Biochemist: What surface does this nanobody cover on its target, the molybdopterin synthase catalytic subunit from Pseudomonadota?

Structural biologist: A patch of helices, strands and loops, with both hydrophobic and charged side chains. Every structure and binding effect here is computed from modelled interfaces, not measured.

Biochemist: The target sequence is: MDVRVQEEPFDAAAEYAAFRAADGRGATVMFTGTVRGHGADADIAAMTLEHYPAMTGKVLEDIVAEARARWPLKAVRVIHRHGRLTPGEEIVLVLTAADHRHDAFAAAQFLMDWLKTKAPFWKREETASGPRWVGAKSSDDEAAARWEK

The starting nanobody, our first reference, is: EVQLQASGGGFVQPGGSLRLSCAASGYQRHTPTEGWFRQAPGKEREFVSAILWQFETPTYYADSVKGRFTISRDNSKNTVYLQMNSLRAEDTATYYCAPVMPWTSSRMPEDGTYWGQGTQVTVSS

Co-folded model of the target and the binder:
Amino acid sequence: MDVRVQEEPFDAAAEYAAFRAADGRGATVMFTGTVRGHGADADIAAMTLEHYPAMTGKVLEDIVAEARARWPLKAVRVIHRHGRLTPGEEIVLVLTAADHRHDAFAAAQFLMDWLKTKAPFWKREETASGPRWVGAKSSDDEAAARWEK
Amino acid sequence: EVQLQASGGGFVQPGGSLRLSCAASGYQRHTPTEGWFRQAPGKEREFVSAILWQFETPTYYADSVKGRFTISRDNSKNTVYLQMNSLRAEDTATYYCAPVMPWTSSRMPEDGTYWGQGTQVTVSS
């Protein structure tokens, strides 16, 4: 239950409240990522994330399991959307809880760096000049690579 | 740019085995992540198996093939294999290998050339 992949919007405030009620101790970190109004070289009208459900959930569960193996987390929640999203919509929610803040922060950063590069989503942007598929960036790969051991 | 080529298909009787190969060529900046997908006539393409080296347990399987198929990688040959055992009639399909992550493809997932020609596996009595 640490991971949820869904097309529907999530309520980040409600998820945070439920997460805090279940844990009740230590440090909590919350991160949300949203669709920006512009891409690398053009404004975008929407972003679509495609995936294969039989694979996506398992991969995300393993990313979370790796975070739990590296840091002594009390709780973790990851919600990731798929499908068509417009600017301002929230794509992803990451919640971590630990006794100590440095563990909660490090795990949240690790989760986001790995979700951005290792979660099996294909990203397509709709721009004024038409749709385009978005490839990985070297800066994202570099951020994710610092967690390799 | 990375190019993936699937091979090793053929005709086999139920209960038989085949080994598929996915050879990568071209420059690769990222940890290789390859997956096997299949499509039978009139059906949607479905996930079969993937290998991701960043995890302690780097292999993933669709439930329909778990326990019968094994994915592996030979780094010296830059090749991913899919060992298919205990084959059944419902495994008959064209099998494709493709990047699991959208990080290096200049082709689109909806584009027929993204998947290539694939390799045919036919399981029949």
């Amino acid at each position: 239950m640490d991971v949820r992949v869904q097309e529907e919007p999530f309520d980040a405030a409600a998820e945070y409240a439920a997460f805090r009620a279940a844990d009740g101790r230590g440090a909590t970190v919350m991160f949300t990522g949203t669709v920006r109004g512009h891409g690398a070289d053009a404004d975008i009208a929407a972003m679509t994330l495609e995936h294969y459900p039989a694979m996506t959930g398992k991969v995300l569960e393993d990313i979370v399991a790796e975070a739990r193996a590296r840091w002594p987390l009390k709780a973790v929640r990851v919600i990731h959307r798929h499908g068509r999203l417009t600017p301002g919509e929230e794509i992803v929610l990451v919640l971590t809880a630990a006794d100590h803040r440095h563990d909660a922060f490090a795990a949240a950063q690790f989760l986001m760096d790995w979700l951005k590069t290792k979660a099996p989503f294909w990203k397509r942007e709709e721009t004024a000049s038409g749709p385009r598929w978005v490839g990985a960036k070297s800066s994202d790969d570099e951020a994710a690579a610092r967690w390799e051991k | 740019e990375v190019q993936l080529q699937a091979s090793g298909g053929g005709f086999v009787q139920p209960g038989g085995s085949l080994r598929l190969s996915c050879a990568a060529s071209g420059y690769q900046r990222h940890t290789p992540t390859e997956g096997w997908f299949r499509q039978a006539p009139g059906k949607e393409r479905e996930f079969v198996s993937a290998i991701l080296w960043q995890f302690e347990t780097p292999t993933y399987y669709a439930d329909s093939v778990k326990g019968r198929f094994t994915i592996s990688r030979d780094n010296s040959k830059n090749t991913v294999y899919l060992q298919m055992n205990s084959l059944r009639a419902e495994d008959t399909a064209t099998y494709y290998c493709a990047p699991v992550m959208p990080w290096t493809s200049s082709r689109m997932p909806e584009d027929g050339t993204y998947w290539g020609q694939g390799t045919q596996v036919t399981v029949s009595s």

Numbering runs sequentially along each chain. The first round puts leucine in place of Pro109, which rests in CDR3 against the target's Trp122 and Trp133. Does that improve predicted recognition?

Structural biologist: No, it is about the same. Leucine only grazes Trp133, so proline's ring contacts seem dispensable here. The reference stays.

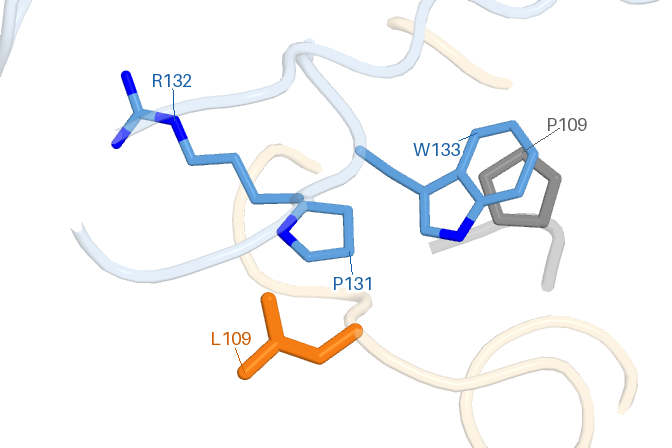
Leucine (orange) in place of Pro109 (gray) near target Trp133 (blue), with the old binder laid onto the new pose. The close-ups each come from a single predicted structure, whose polar contacts are dashed; some don't hold up in repeat predictions, and the text doesn't count them.

Biochemist: Next come arginine in place of Pro58, a CDR2 residue with no steady contact, and phenylalanine in place of Trp103, which packs and backbone-bonds with target Ala136. Any binding benefit?

Structural biologist: Yes, a predicted benefit, and this becomes the reference. Arg58 forms salt bridges with the target's Asp62 and Glu66, while Phe103 lies against its Val134. Charge pairing plausibly helps, but the edits' shares can't be separated.

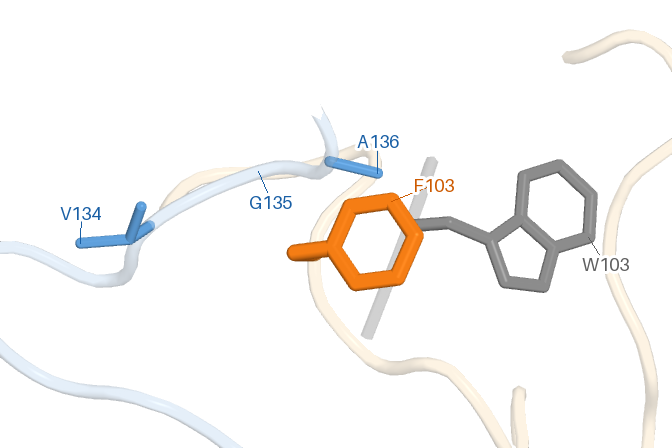
Phenylalanine in place of Trp103, with target Val134, Gly135 and Ala136.

Biochemist: CDR2's Leu52 now leans on target Lys118. What happens to affinity with isoleucine in place of Leu52?

Structural biologist: Predicted affinity holds steady. Isoleucine meets target Val59 instead, apparently trading one hydrophobic contact for a comparable one. We keep leucine.

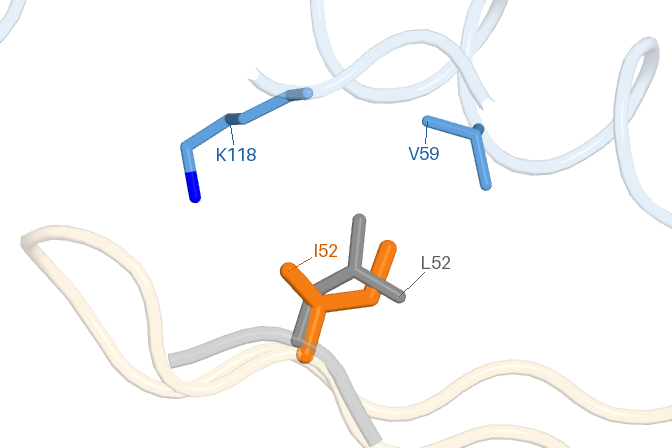
Isoleucine in place of Leu52, with target Val59 and Lys118.

Biochemist: Does lysine in place of Arg58, the partner of target Asp62 and Glu66, favour binding or disfavour it?

Structural biologist: The prediction disfavours it. Lysine bridges only to Asp62. Arginine's broad guanidinium group probably spans both acids more easily, so it stays.

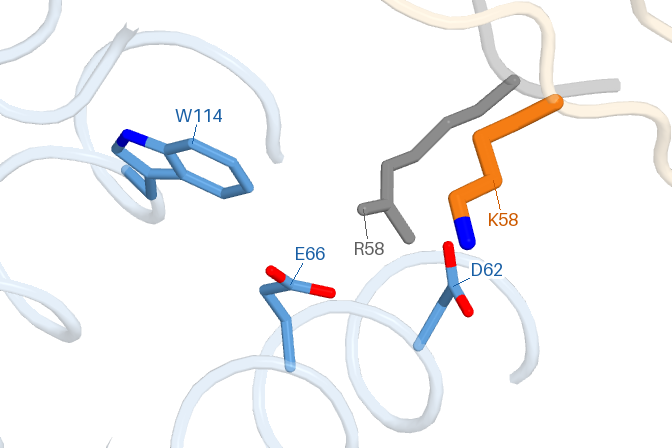
Lysine in place of Arg58, with target Asp62, Glu66 and Trp114.

Biochemist: Does glycine in place of Ala50, a CDR2 residue just brushing target Met55, improve recognition?

Structural biologist: No, predicted recognition worsens sharply. That contact goes, as do the binder's Phe37 packing on Met55 and its Tyr61 backbone bond to target Lys58. One methyl group hardly explains so much; glycine may loosen the binder's strand. Alanine stays.

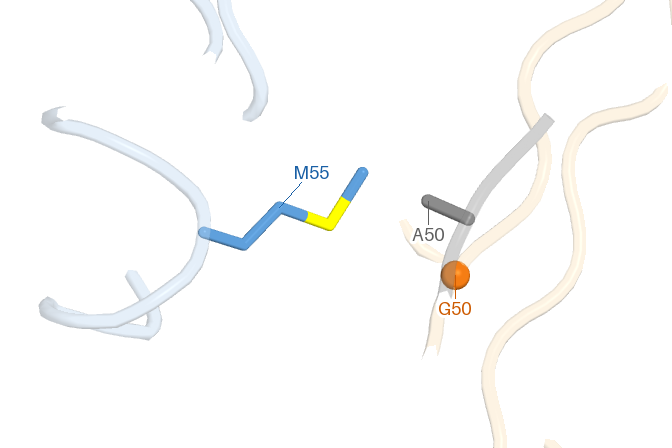
Glycine in place of Ala50, with target Met55.

Biochemist: In CDR1, Thr33 has no steady target contact. Any benefit from leucine in place of Thr33?

Structural biologist: Yes, binding is expected to improve, giving a new reference. Leucine lightly touches the target's Val59, Lys118 and Pro120, probably filling some empty hydrophobic space.

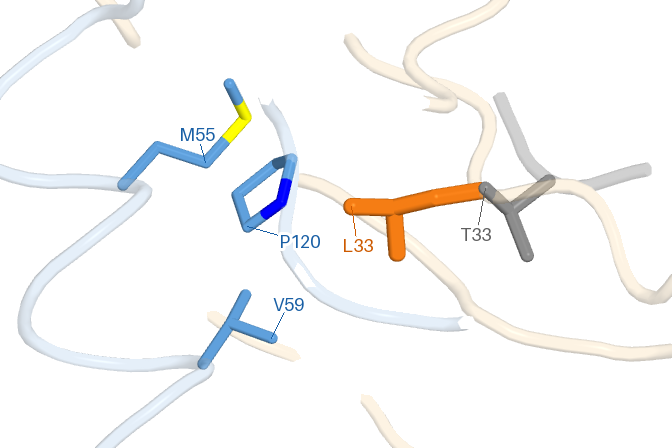
Leucine in place of Thr33, with target Met55, Val59 and Pro120.

Biochemist: Now glycine in place of Thr31, tyrosine in place of Phe55 and glycine in place of Met101. Thr31 has no steady partner, Phe55 packs against target Glu148, and Met101 against target Thr117 and Lys118. What happens to affinity?

Structural biologist: It rises in the prediction, and all three enter the reference. Tyr55 packs against the target's Lys118, Ala145 and Glu148. Gly101 skims the target stretch from Ala119 to Trp122, while Gly31 stays out of contact. Broader aromatic packing or a closer CDR3 fit could be responsible.

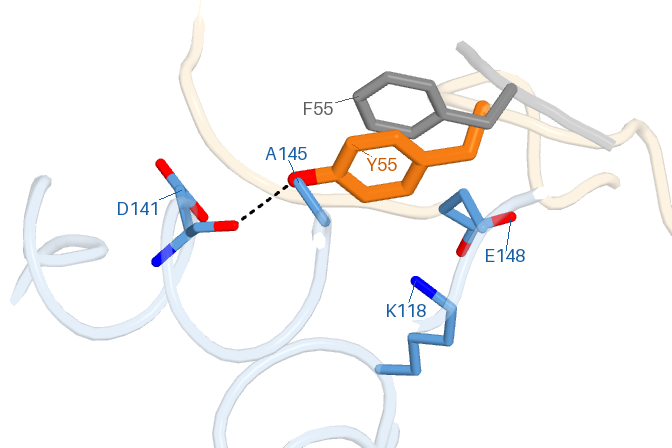
Tyrosine in place of Phe55, with target Lys118, Asp141, Ala145 and Glu148.

Biochemist: Take glutamine in place of Leu52, aspartate in place of Gly101 and glutamine in place of Arg107. The old residues respectively meet the target's Lys118, skim its Ala119 to Trp122, and graze its Trp133. Is binding favoured or disfavoured?

Structural biologist: Strongly disfavoured in the model, so we keep none. No reliable pose emerges, leaving no contacts to interpret. Burying aspartate's charge could be costly, but that is conjecture.

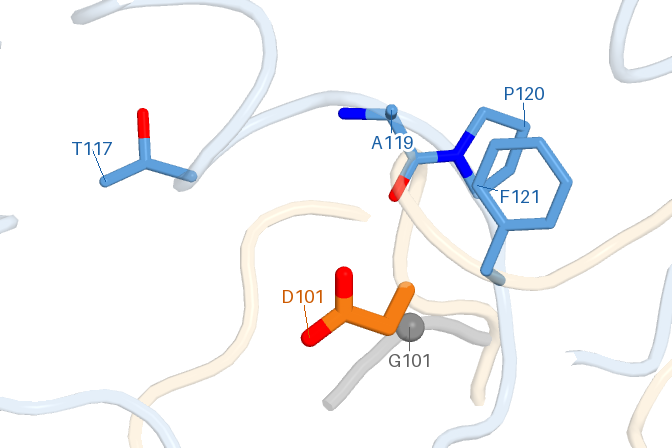
Aspartate in place of Gly101 near target Thr117, Ala119, Pro120 and Phe121, with the variant laid onto the earlier pose.

Biochemist: What about tryptophan in place of Pro32, tryptophan in place of Ala50 and glutamine in place of Leu52? Pro32 grazes target Thr117, Ala50 brushes target Met55, and Leu52 leans on target Lys118. Does recognition improve?

Structural biologist: No, it is predicted to be far worse, and the reference stands. Trp32 finds no steady partner, Gln52 still meets Lys118, and Trp50 reaches the target's Met55, Val59 and Pro120. But the binder's Tyr114 loses its hydrogen bond to target Trp122. Added bulk may disturb the fit, though no single edit can be blamed.

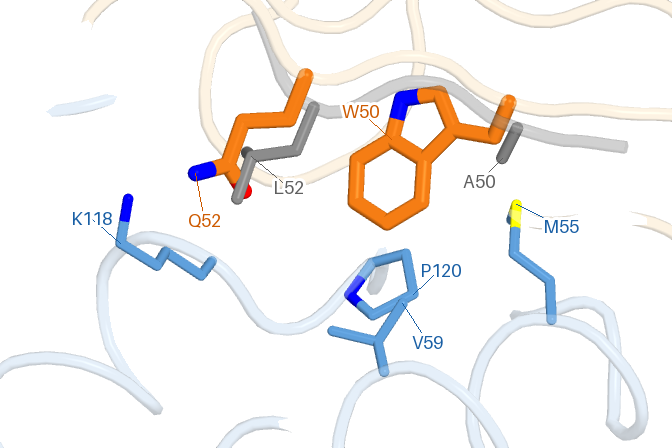
Tryptophan in place of Ala50 and glutamine in place of Leu52, with target Met55, Val59, Lys118 and Pro120.

Biochemist: Within CDR3, consider alanine in place of Val100, histidine in place of Gly101 and tyrosine in place of Phe103. Valine packs against the target's Met55, Pro120 and Trp122; glycine skims nearby, and phenylalanine now rests on Trp122. Any binding benefit?

Structural biologist: None. The set is a predicted liability and is dropped. His101 hydrogen-bonds to the backbone of target Thr117, Tyr103 moves to target Ala136, and Ala100 keeps only Met55. The new bond may not repay the packing lost around Trp122.

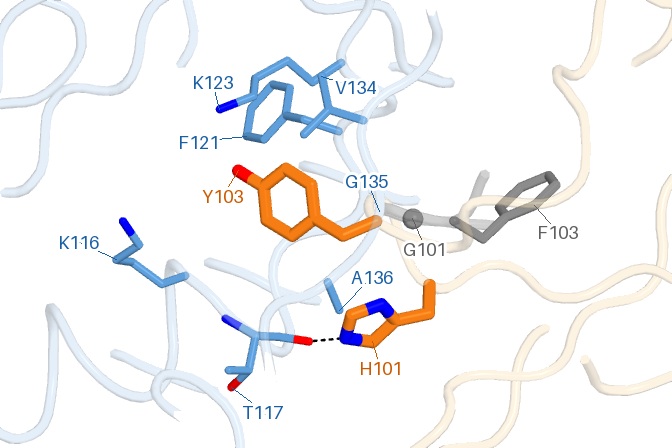
Histidine in place of Gly101 and tyrosine in place of Phe103, with target residues including Thr117, Phe121 and Ala136.

Biochemist: Leu33 sits against target Pro120, and Phe103 against target Trp122. What happens to affinity with isoleucine in place of Leu33 and proline in place of Phe103?

Structural biologist: Computed affinity falls steeply, so neither is kept. The binder shifts, Ile33 lands on Trp122, and Pro103 has no steady contact. Either edit might have unseated it.

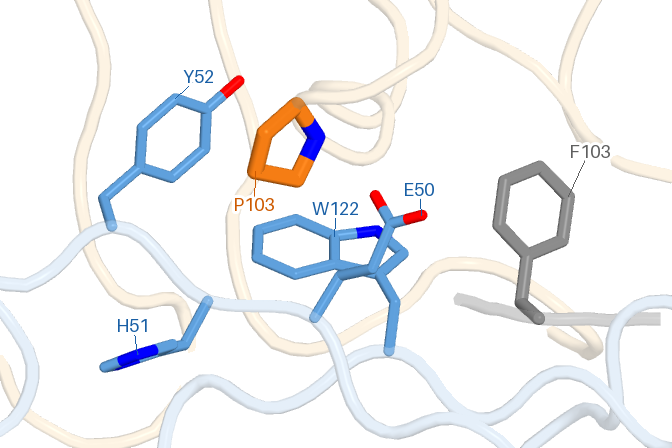
Proline in place of Phe103, with target Glu50, His51, Tyr52 and Trp122, and the old binder laid onto the new pose.

Biochemist: Next are valine in place of Pro32, glutamine in place of Arg58 and arginine in place of Ser105. Pro32 grazes target Thr117 and Ser105 target Trp133. Arg58 bridges the two acids and packs against target Trp114, though near the like-charged Arg70. Is binding favoured?

Structural biologist: It is heavily disfavoured in the prediction, and the reference stays. Arg105 gains a salt bridge to target Asp141, but Val32 and Gln58 make no steady contacts. Losing Arg58's bridges probably contributes, consistent with the lysine round.

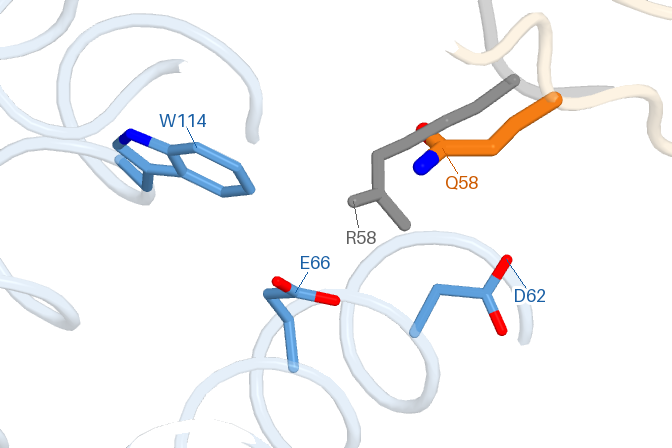
Glutamine in place of Arg58, with target Asp62, Glu66 and Trp114.

Biochemist: Does proline in place of Phe103 alone, replacing the ring against target Trp122, improve recognition?

Structural biologist: No, modelled recognition is far worse, with no dependable pose. This edit could therefore account for the earlier pair's drop. Proline removes an aromatic ring and a backbone hydrogen-bond donor, and restricts the loop; any of these might matter. Phenylalanine stays.

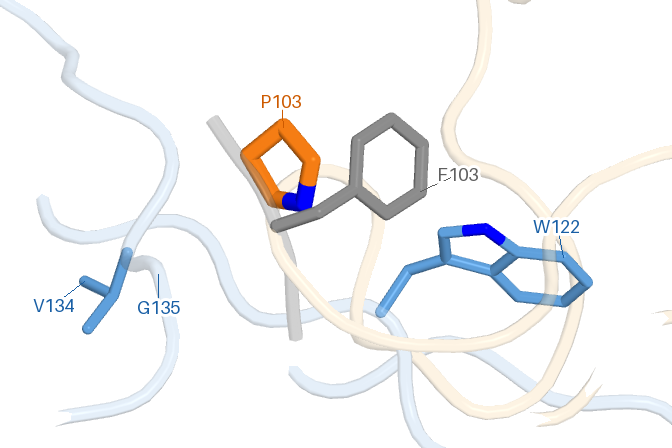
Proline in place of Phe103 near target Trp122, Val134 and Gly135, with the variant laid onto the earlier pose.

Biochemist: Any benefit from tyrosine in place of Leu33, the neighbour of target Pro120?

Structural biologist: None; it is predicted to weaken binding. Tyrosine touches the target's Met55, Val59, Lys118 and Pro120 and bonds to the Lys118 backbone. Yet the binder's Phe37 loses Met55, and its Tyr55 loses target Ala145. The ring seems too large for a space that suits leucine, which we retain.

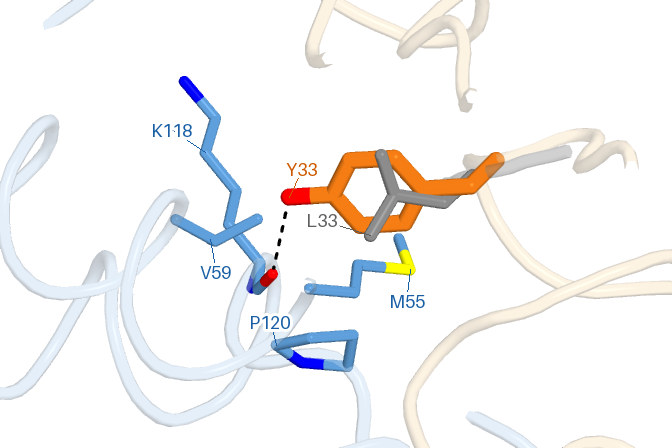
Tyrosine in place of Leu33, with target Met55, Val59, Lys118 and Pro120.

Biochemist: Now tyrosine in place of Gly101, aspartate in place of Pro102 and asparagine in place of Tyr114. The first two skim target loops around Ala119 and, for proline, Gly135; Tyr114 hydrogen-bonds to target Trp122. What happens to affinity?

Structural biologist: Predicted affinity drops sharply, and the reference is unchanged. Without a trustworthy pose, contacts can't explain it. Crowding, buried charge and the lost bond are all candidates.

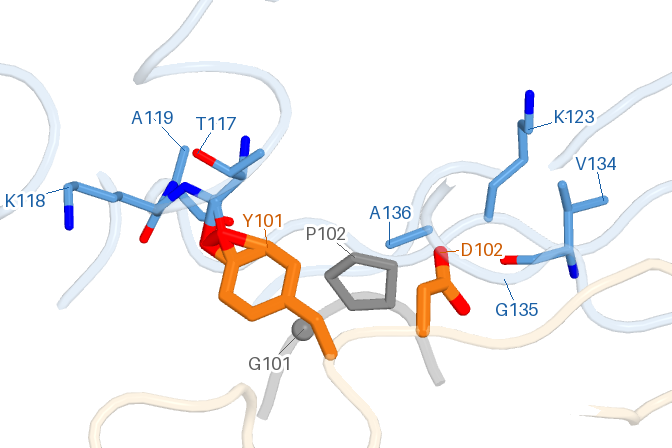
Aspartate in place of Pro102 and tyrosine in place of Gly101, with target residues including Thr117, Ala119 and Gly135.

Biochemist: CDR3's Met108 packs against the target's Arg124 and Trp133. Does glycine in place of Met108 favour binding or disfavour it?

Structural biologist: The prediction favours it, making this the reference. Glycine only grazes Trp133, but the binder's Thr104 and Ser105 gain hydrogen bonds to the backbone of target Gly135 and Trp133, respectively. Less bulk or more flexibility probably lets the loop settle alongside that strand.

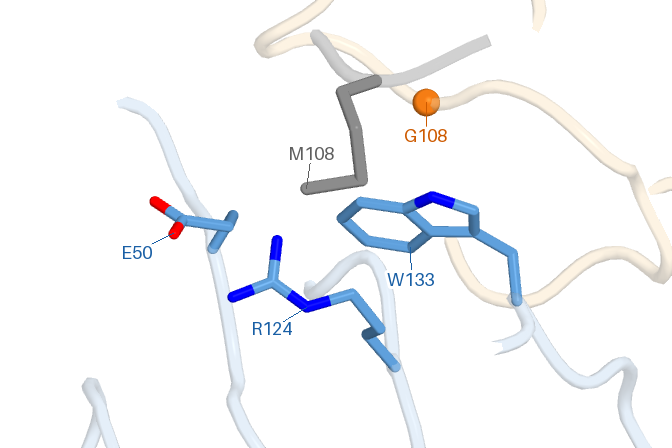
Glycine in place of Met108, with target Glu50, Arg124 and Trp133.

Biochemist: Which design comes out best overall?

Structural biologist: That one, with a confidently modelled interface and far better predicted binding than the start. It carries Gly31, Leu33, Tyr55, Arg58, Gly101, Phe103 and Gly108.

Its sequence is: EVQLQASGGGFVQPGGSLRLSCAASGYQRHGPLEGWFRQAPGKEREFVSAILWQYETRTYYADSVKGRFTISRDNSKNTVYLQMNSLRAEDTATYYCAPVGPFTSSRGPEDGTYWGQGTQVTVSS

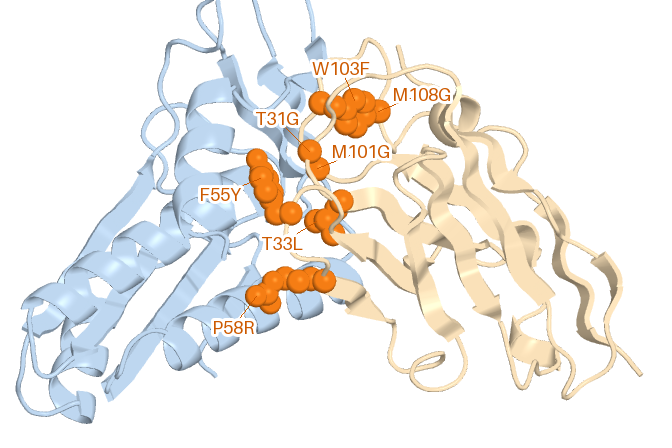
The whole final complex, with the target pale blue, the binder pale orange and side chains that differ from the start as orange spheres.

Biochemist: So what does this target want from a binder?

Structural biologist: The predictions favour hydrophobic cover over its Tyr52, Met55, Pro120 and Trp122, supplied by the binder's Phe37, Phe47 and Trp115 in the framework, plus Leu33, Val100 and Phe103. They favour arginine at binder position 58, spanning target Asp62 and Glu66, and glycine at 108, with CDR3 hydrogen-bonded along the target backbone from Trp133 to Gly135. Alanine suits binder position 50, and either leucine or isoleucine suits 52. Tyr55 and Gly101 are supported only as part of a group.

In the binder, they argue against glycine at 50, lysine at 58, tyrosine at 33 and proline at 103. Enlarging Gly101 again also fares poorly, though always alongside other edits. On this surface, extra contacts at one position seem to be no bargain when they cost others their fit.